# Fitting a nanobody to ketopantoate reductase

A phenylalanine stands out on one helix of our target, the C-terminal domain of ketopantoate reductase (PanE/ApbA) from the Terrabacteria group. With a nearby proline and valine, it forms a greasy patch bordered by charged side chains.

Target sequence: MLNVGVNQTCMVYGTTYGGVINEEEPHRTFISAMREVIAVANAEGIALSEKELNMYVSLIASLQPDLMPSMAQDRINKKPCEVDAFSGKLIELAERHGLHVPVNRFLNRQAKEIESEYI

Starting nanobody: EVQLVESGGGLVQPGGSLRLSCAASGYTYTFYVMGWYRQAPGKGREFVAAIFDFGSTDYADSVKGRFTISRDNSKNTVYLQMNSLRAEDTAVYYCAAYETDYGVKEYWGQGTQVTVSS

A model of the two together, with the target as the first chain:
Amino acid sequence: MLNVGVNQTCMVYGTTYGGVINEEEPHRTFISAMREVIAVANAEGIALSEKELNMYVSLIASLQPDLMPSMAQDRINKKPCEVDAFSGKLIELAERHGLHVPVNRFLNRQAKEIESEYI
Amino acid sequence: EVQLVESGGGLVQPGGSLRLSCAASGYTYTFYVMGWYRQAPGKGREFVAAIFDFGSTDYADSVKGRFTISRDNSKNTVYLQMNSLRAEDTAVYYCAAYETDYGVKEYWGQGTQVTVSS
């Protein structure tokens, strides 16, 4: 669930774990996407909070900064990915609860647009 | 208290254009995301367009290429230029503002009617 934010953000910005932690715009986008995930999870009855987000950020910050998650690697290799598997489900769940996830929607559409340039 | 007020709706012929405006008051900072949603009779509220405070935009597939969202951050105002209007664009259009700095907060206007009819 929390992987959606880091994977899509790195793919969309063409950056690494270090970039999503240290560069202002990728970082803000990553954090905001994660807060949307938390809101949807809470509506589904899953107890997530800023505590879990902070733990995950610390984990990402501990990785080698030049590494990148699988979706960002797929972009470099010009390989199609299944962006709908994660963000599509999140958007569907949000709609069921009358919630809005504009950051995740933006990331999903940008990732699809990048992928369409491969074909 | 945050208030969003839409304007610019009305009756227009197919192929025509309208420009919606939405001004926010009661908020001293720039909203992270502002956008537009619409609701046709008997349907749920659907996404139309969003614009981020850093300038990036997002559009629903049904409006891409016809609608253009823009914003004036100094006025906390968002605009929707709607061109090549079709009957299926008929709906109440709602302005939305969205903030994540201390958790997710959503703000909504009261809506403005857009009717595309011969």

Numbering runs sequentially along each chain, not by an antibody scheme. The phenylalanine is target F106, and its companions are P102 and V103. Each round makes one or two swaps in the binder and compares the result with the working design, the best so far. Every structure and outcome here is computed, and none has been tested in the lab.

## CDR1, CDR2 and the patch around target F106

Round 1: what do V33->I + S56->R do?

Prediction: the pair ranks better and becomes the working design. In CDR2, serine touches only target F106, while arginine also reaches target Y13 and forms a salt bridge with E25. In CDR1, the larger isoleucine rests against target P102, which valine only grazes. Either swap could account for the gain.

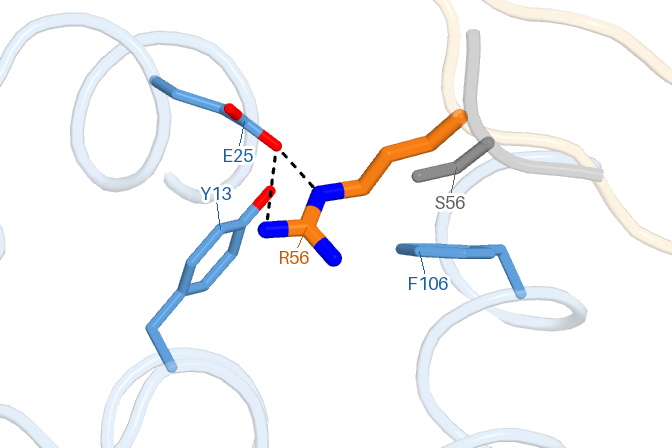
S56->R beside target Y13, E25 and F106, with the old side chain gray, the new one orange and target residues blue. Throughout, dashed lines are the polar contacts of just the one model drawn; only those that persist from model to model count as bonds in the text.

Round 2: how does D53->Y fare?

Prediction: it is neutral, and is not kept. The CDR2 aspartate's salt bridge to target R28 gives way to a tyrosine that lies against the arginine and hydrogen-bonds to it. Binder E99 and D101 pick up salt bridges to R28, which may compensate.

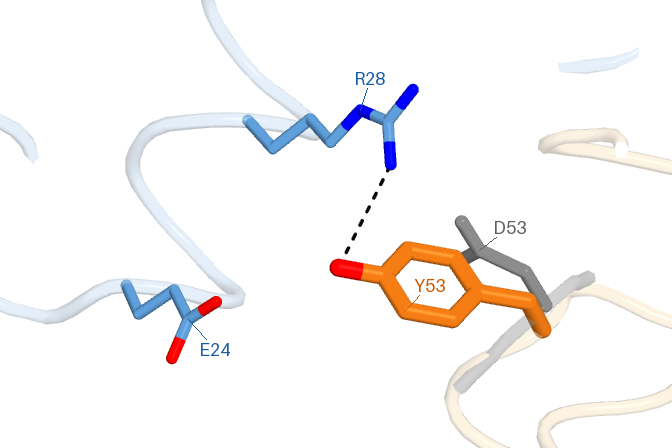
D53->Y near target E24 and R28.

Round 3: what about F54->L + D58->A, both in CDR2?

Prediction: the design ranks far worse. Binder F54 normally leans on target E25, while binder D58 touches target F106 and pairs with R109. The swaps remove a ring and a charge, but the variant cannot be placed reliably, so its contacts offer no explanation.

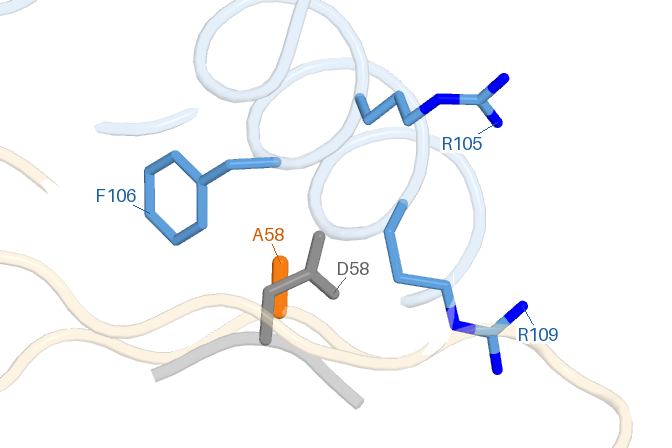
D58->A with target R105, F106 and R109.

Round 4: what follows from F52->Y + T100->S?

Prediction: the pair is very harmful, and the binding geometry becomes uncertain. In the working design, CDR2's F52 covers target V103 and F106, and CDR3's T100 hydrogen-bonds to target S32 and R35. An added hydroxyl may suit the greasy patch poorly, though threonine's lost methyl could also matter.

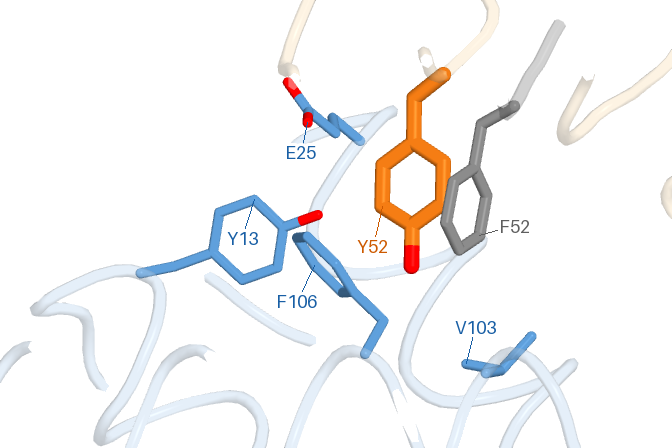
F52->Y among target Y13, E25, V103 and F106.

Round 5: where do Y32->R + F52->Q lead?

Prediction: the variant is expected to be a weaker binder. CDR1's tyrosine lies against target R28, S32 and V103. Arginine keeps the hydrogen bond to target S32 but brings a like charge close to R28. Glutamine only brushes target T29 and F106, giving up phenylalanine's nonpolar contact. Both changes plausibly cost something.

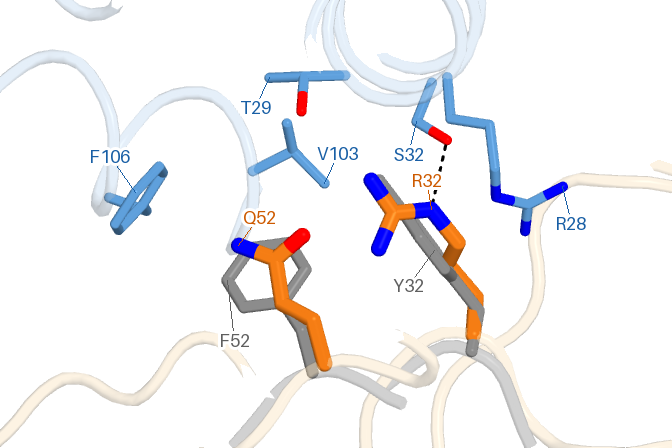
Y32->R + F52->Q with target R28, T29, S32, V103 and F106.

Round 6: how do F52->M + D53->P compare?

Prediction: they rank worse. Methionine holds on to target F106 but not V103, and proline gives up the salt bridge to target R28. Binder I33 and F54 find new contacts, apparently too little to make up the difference.

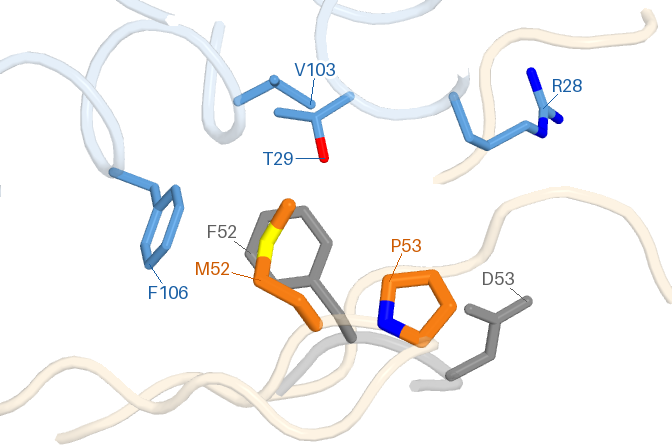
F52->M + D53->P facing target R28, T29, V103 and F106.

Round 7: what is the effect of D58->Y + Y98->N?

Prediction: it is strongly deleterious. The swaps remove the acid that pairs with target R109 and the CDR3 ring that rests on target H100 and P102. No dependable model of the complex emerges, so what the new side chains do is unknown.

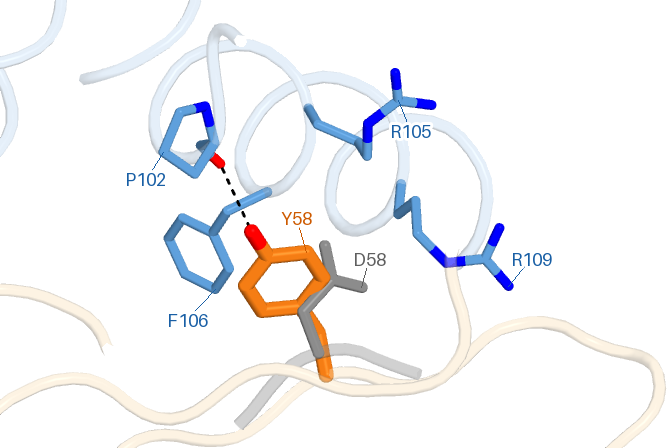
D58->Y near target P102, R105, F106 and R109.

## The helix carrying target E25, R28 and S32

Round 8: what happens with Y32->Q + R56->Y?

Prediction: the design ranks far worse. Glutamine preserves contact with target R28 and the hydrogen bond to target S32, but no longer reaches V103. The new tyrosine touches target F106 without arginine's links to Y13 and E25. Each position keeps only part of its job, which may explain the drop.

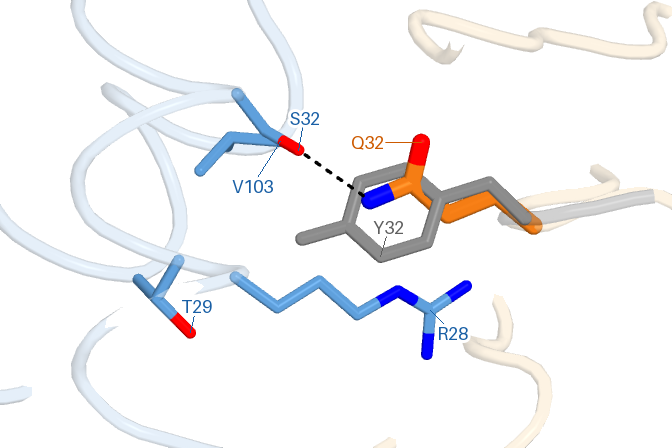
Y32->Q beside target R28, T29, S32 and V103.

Round 9: and Y32->W + D58->T?

Prediction: a much weaker binder is expected, with no trustworthy placement on the target. Tryptophan may be too bulky for tyrosine's spot by target R28 and V103, and threonine cannot form a salt bridge with target R109. Neither idea is tested separately.

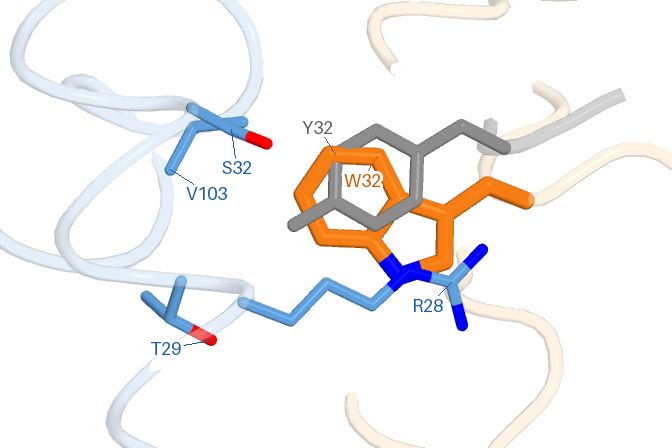
Y32->W with target R28, T29, S32 and V103.

Round 10: what comes of R56->D + Y102->L?

Prediction: the pair is harmful. Aspartate still touches target F106, but it sets a negative charge beside target E25, where arginine offers a positive one. Binder position 102 makes no lasting contact as either tyrosine or leucine, so the charge reversal is the likelier cause.

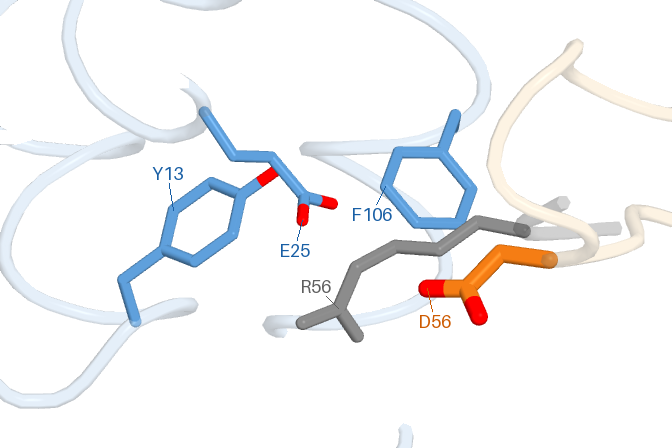
R56->D near target Y13, E25 and F106.

## Across the patch, from target H100 to F106

Round 11: what does Y98->L do on its own?

Prediction: it ranks far worse. Leucine keeps contact with target P102 but loses H100, and binder V104 comes away from target A39. As a lone swap, this points directly to binder Y98, whose broad ring probably spans the histidine and proline in a way leucine cannot.

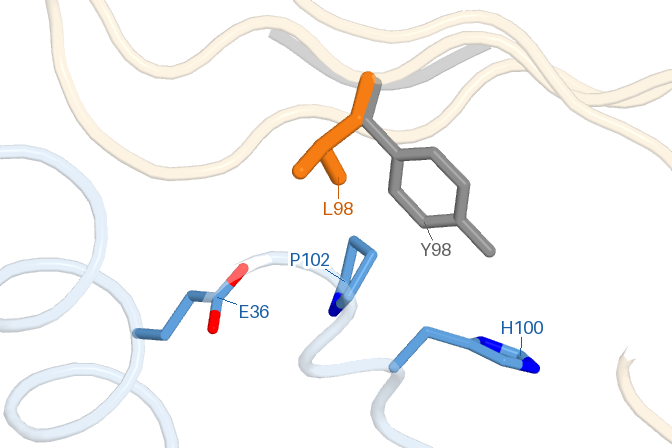
Y98->L with target E36, H100 and P102.

Round 12: how do F52->Y + R56->F turn out?

Prediction: they are strongly deleterious, and the complex is too uncertain to read. Both original residues touch target F106. The swaps add a hydroxyl near that patch and remove the charge that pairs with target E25. As in round 4, the tyrosine's own share cannot be separated out.

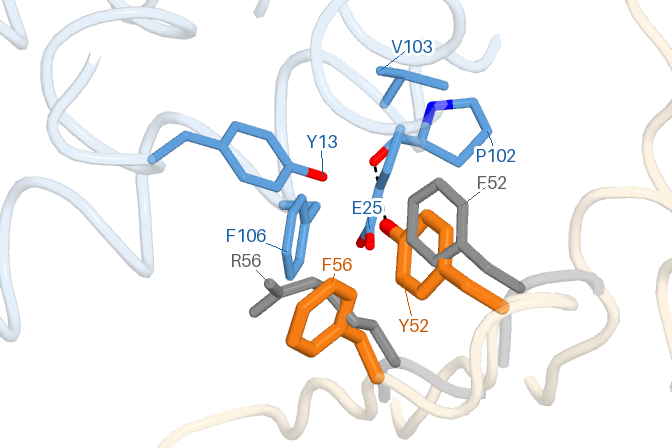
F52->Y + R56->F among target Y13, E25, P102, V103 and F106.

Round 13: what about I33->V + R56->I?

Prediction: the design ranks far worse. Going back to valine loosens the contact with target P102. Isoleucine at binder position 56 touches target F106, but it is shorter than arginine and uncharged, and the contacts with target Y13 and E25 disappear.

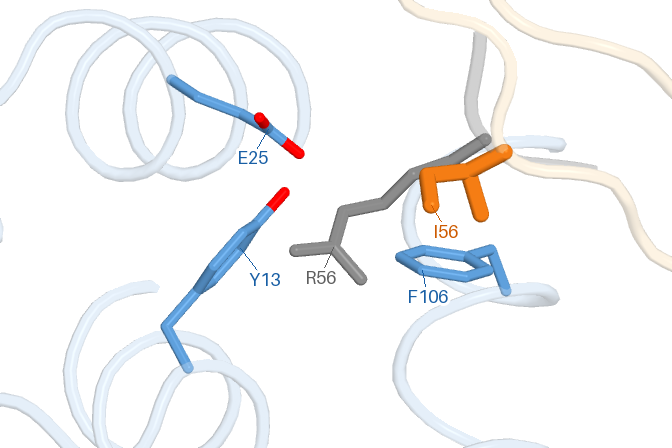
R56->I beside target Y13, E25 and F106.

## The polar rim of the site

Round 14: where do F52->M + T100->Q leave the design?

Prediction: it is expected to bind much more weakly. Methionine again loses target V103. Glutamine hydrogen-bonds to target R28 and S32, but the backbone bond to target R35 goes. The nanobody also shifts, and its framework residues Y37 and F47 leave target H100 and R105, suggesting a wider disturbance of the fit.

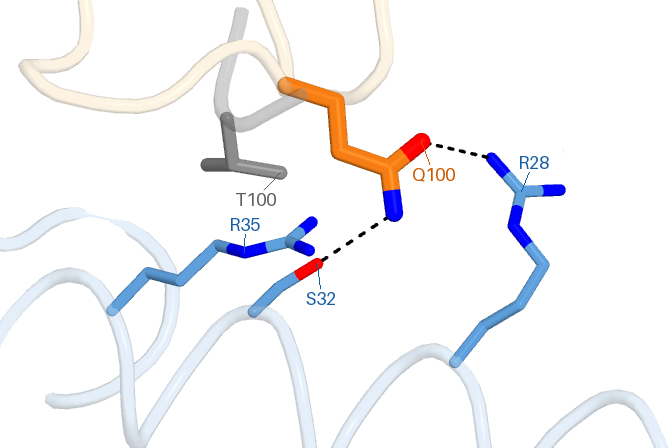
T100->Q with target R28, S32 and R35.

Round 15: what do D58->Y + D101->E bring?

Prediction: the pair is deleterious. Tyrosine lies against target R105 and F106 and hydrogen-bonds to the backbone of target P102, but gives up the R109 salt bridge. Binder Y32 and F52 also lose target V103. Either acid at binder position 101 only skims target R35, so the tyrosine seems the likelier cause.

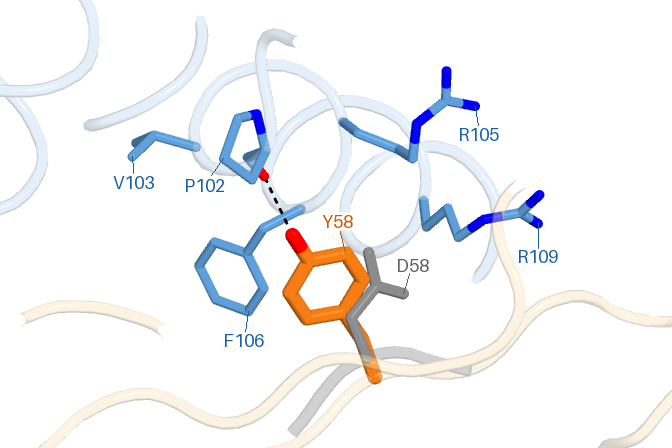
D58->Y among target P102, V103, R105, F106 and R109.

Round 16: how do D53->I + T100->E fare?

Prediction: they are very harmful. Isoleucine hardly reaches target R28, and the new glutamate takes over that salt bridge. Threonine's hydrogen bonds to target S32 and R35 are lost, so supplying the charge from another position apparently does not replace the original arrangement.

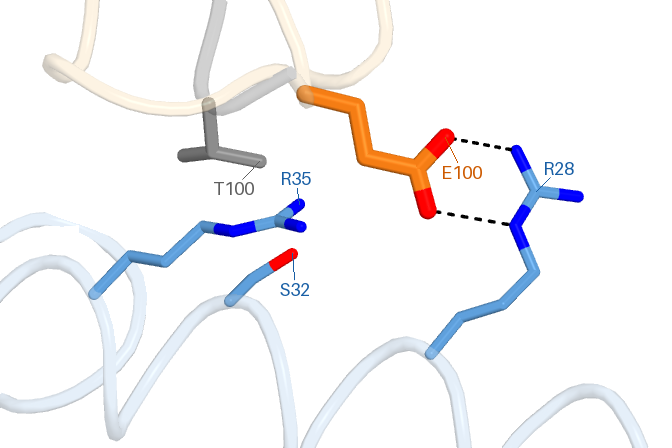
T100->E near target R28, S32 and R35.

Round 17: what does R56->I do alone?

Prediction: it ranks far worse. Contact with target F106 survives, while those with Y13 and E25 vanish. Binder I33 is still in place, so this swap is enough to produce a large drop like that of round 13. A nonpolar contact here seems a poor substitute for arginine's reach and charge.

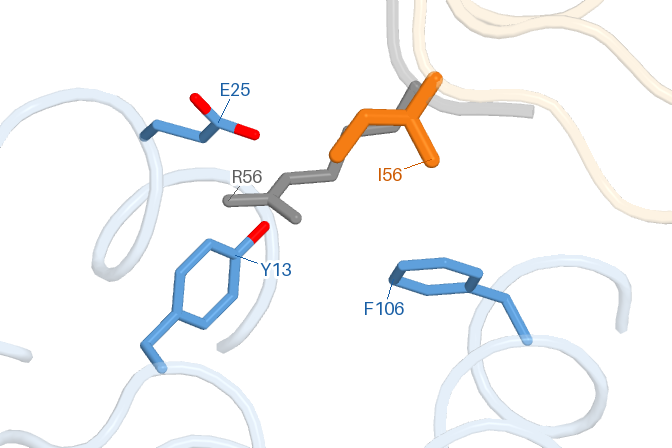
R56->I facing target Y13, E25 and F106.

Round 18: what is the effect of E106->M?

Prediction: it is beneficial, and joins the working design. The CDR3 glutamate hydrogen-bonds to the side chain and backbone of target H100. Methionine gives up those bonds and settles against both target H100 and P102. A flexible nonpolar chain may suit this edge of the patch better than an acid, which is costly to take out of water.

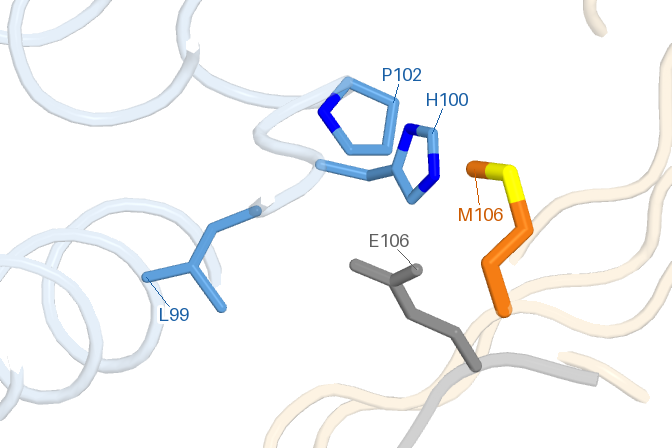
E106->M beside target L99, H100 and P102.

## The whole interface

The best design carries V33->I + S56->R + E106->M. It ranks far better than the starting nanobody, though its modelled interface is only moderately confident.

Final sequence: EVQLVESGGGLVQPGGSLRLSCAASGYTYTFYIMGWYRQAPGKGREFVAAIFDFGRTDYADSVKGRFTISRDNSKNTVYLQMNSLRAEDTAVYYCAAYETDYGVKMYWGQGTQVTVSS

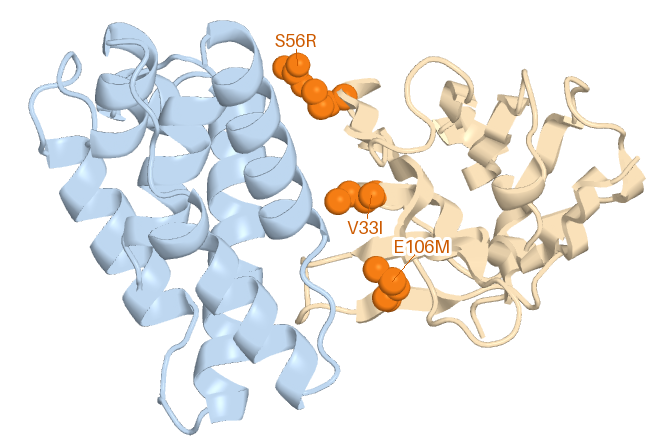
The final complex, with the target pale blue, the binder pale orange and side chains that differ from the start as orange spheres.

The predictions favor nonpolar cover over the target's patch: binder F52 on target F106, and binder I33, Y98 and M106 around target P102. Single swaps support tyrosine over leucine at binder position 98 and methionine over glutamate at 106. The case for I33 and F52 rests on paired swaps.

Around the patch, they favor matched charges, above all the long, positive binder R56 reaching target E25. Binder D58 opposite target R109, and binder Y32 and T100 beside target S32, also look worth keeping, although they are only ever changed alongside another residue. Binder position 53 is more forgiving, accepting aspartate or tyrosine next to target R28.

The changes to avoid, by these predictions, are replacing binder R56, removing the rings at binder positions 52 and 98, lengthening binder T100, and placing like charges beside target E25 or R28.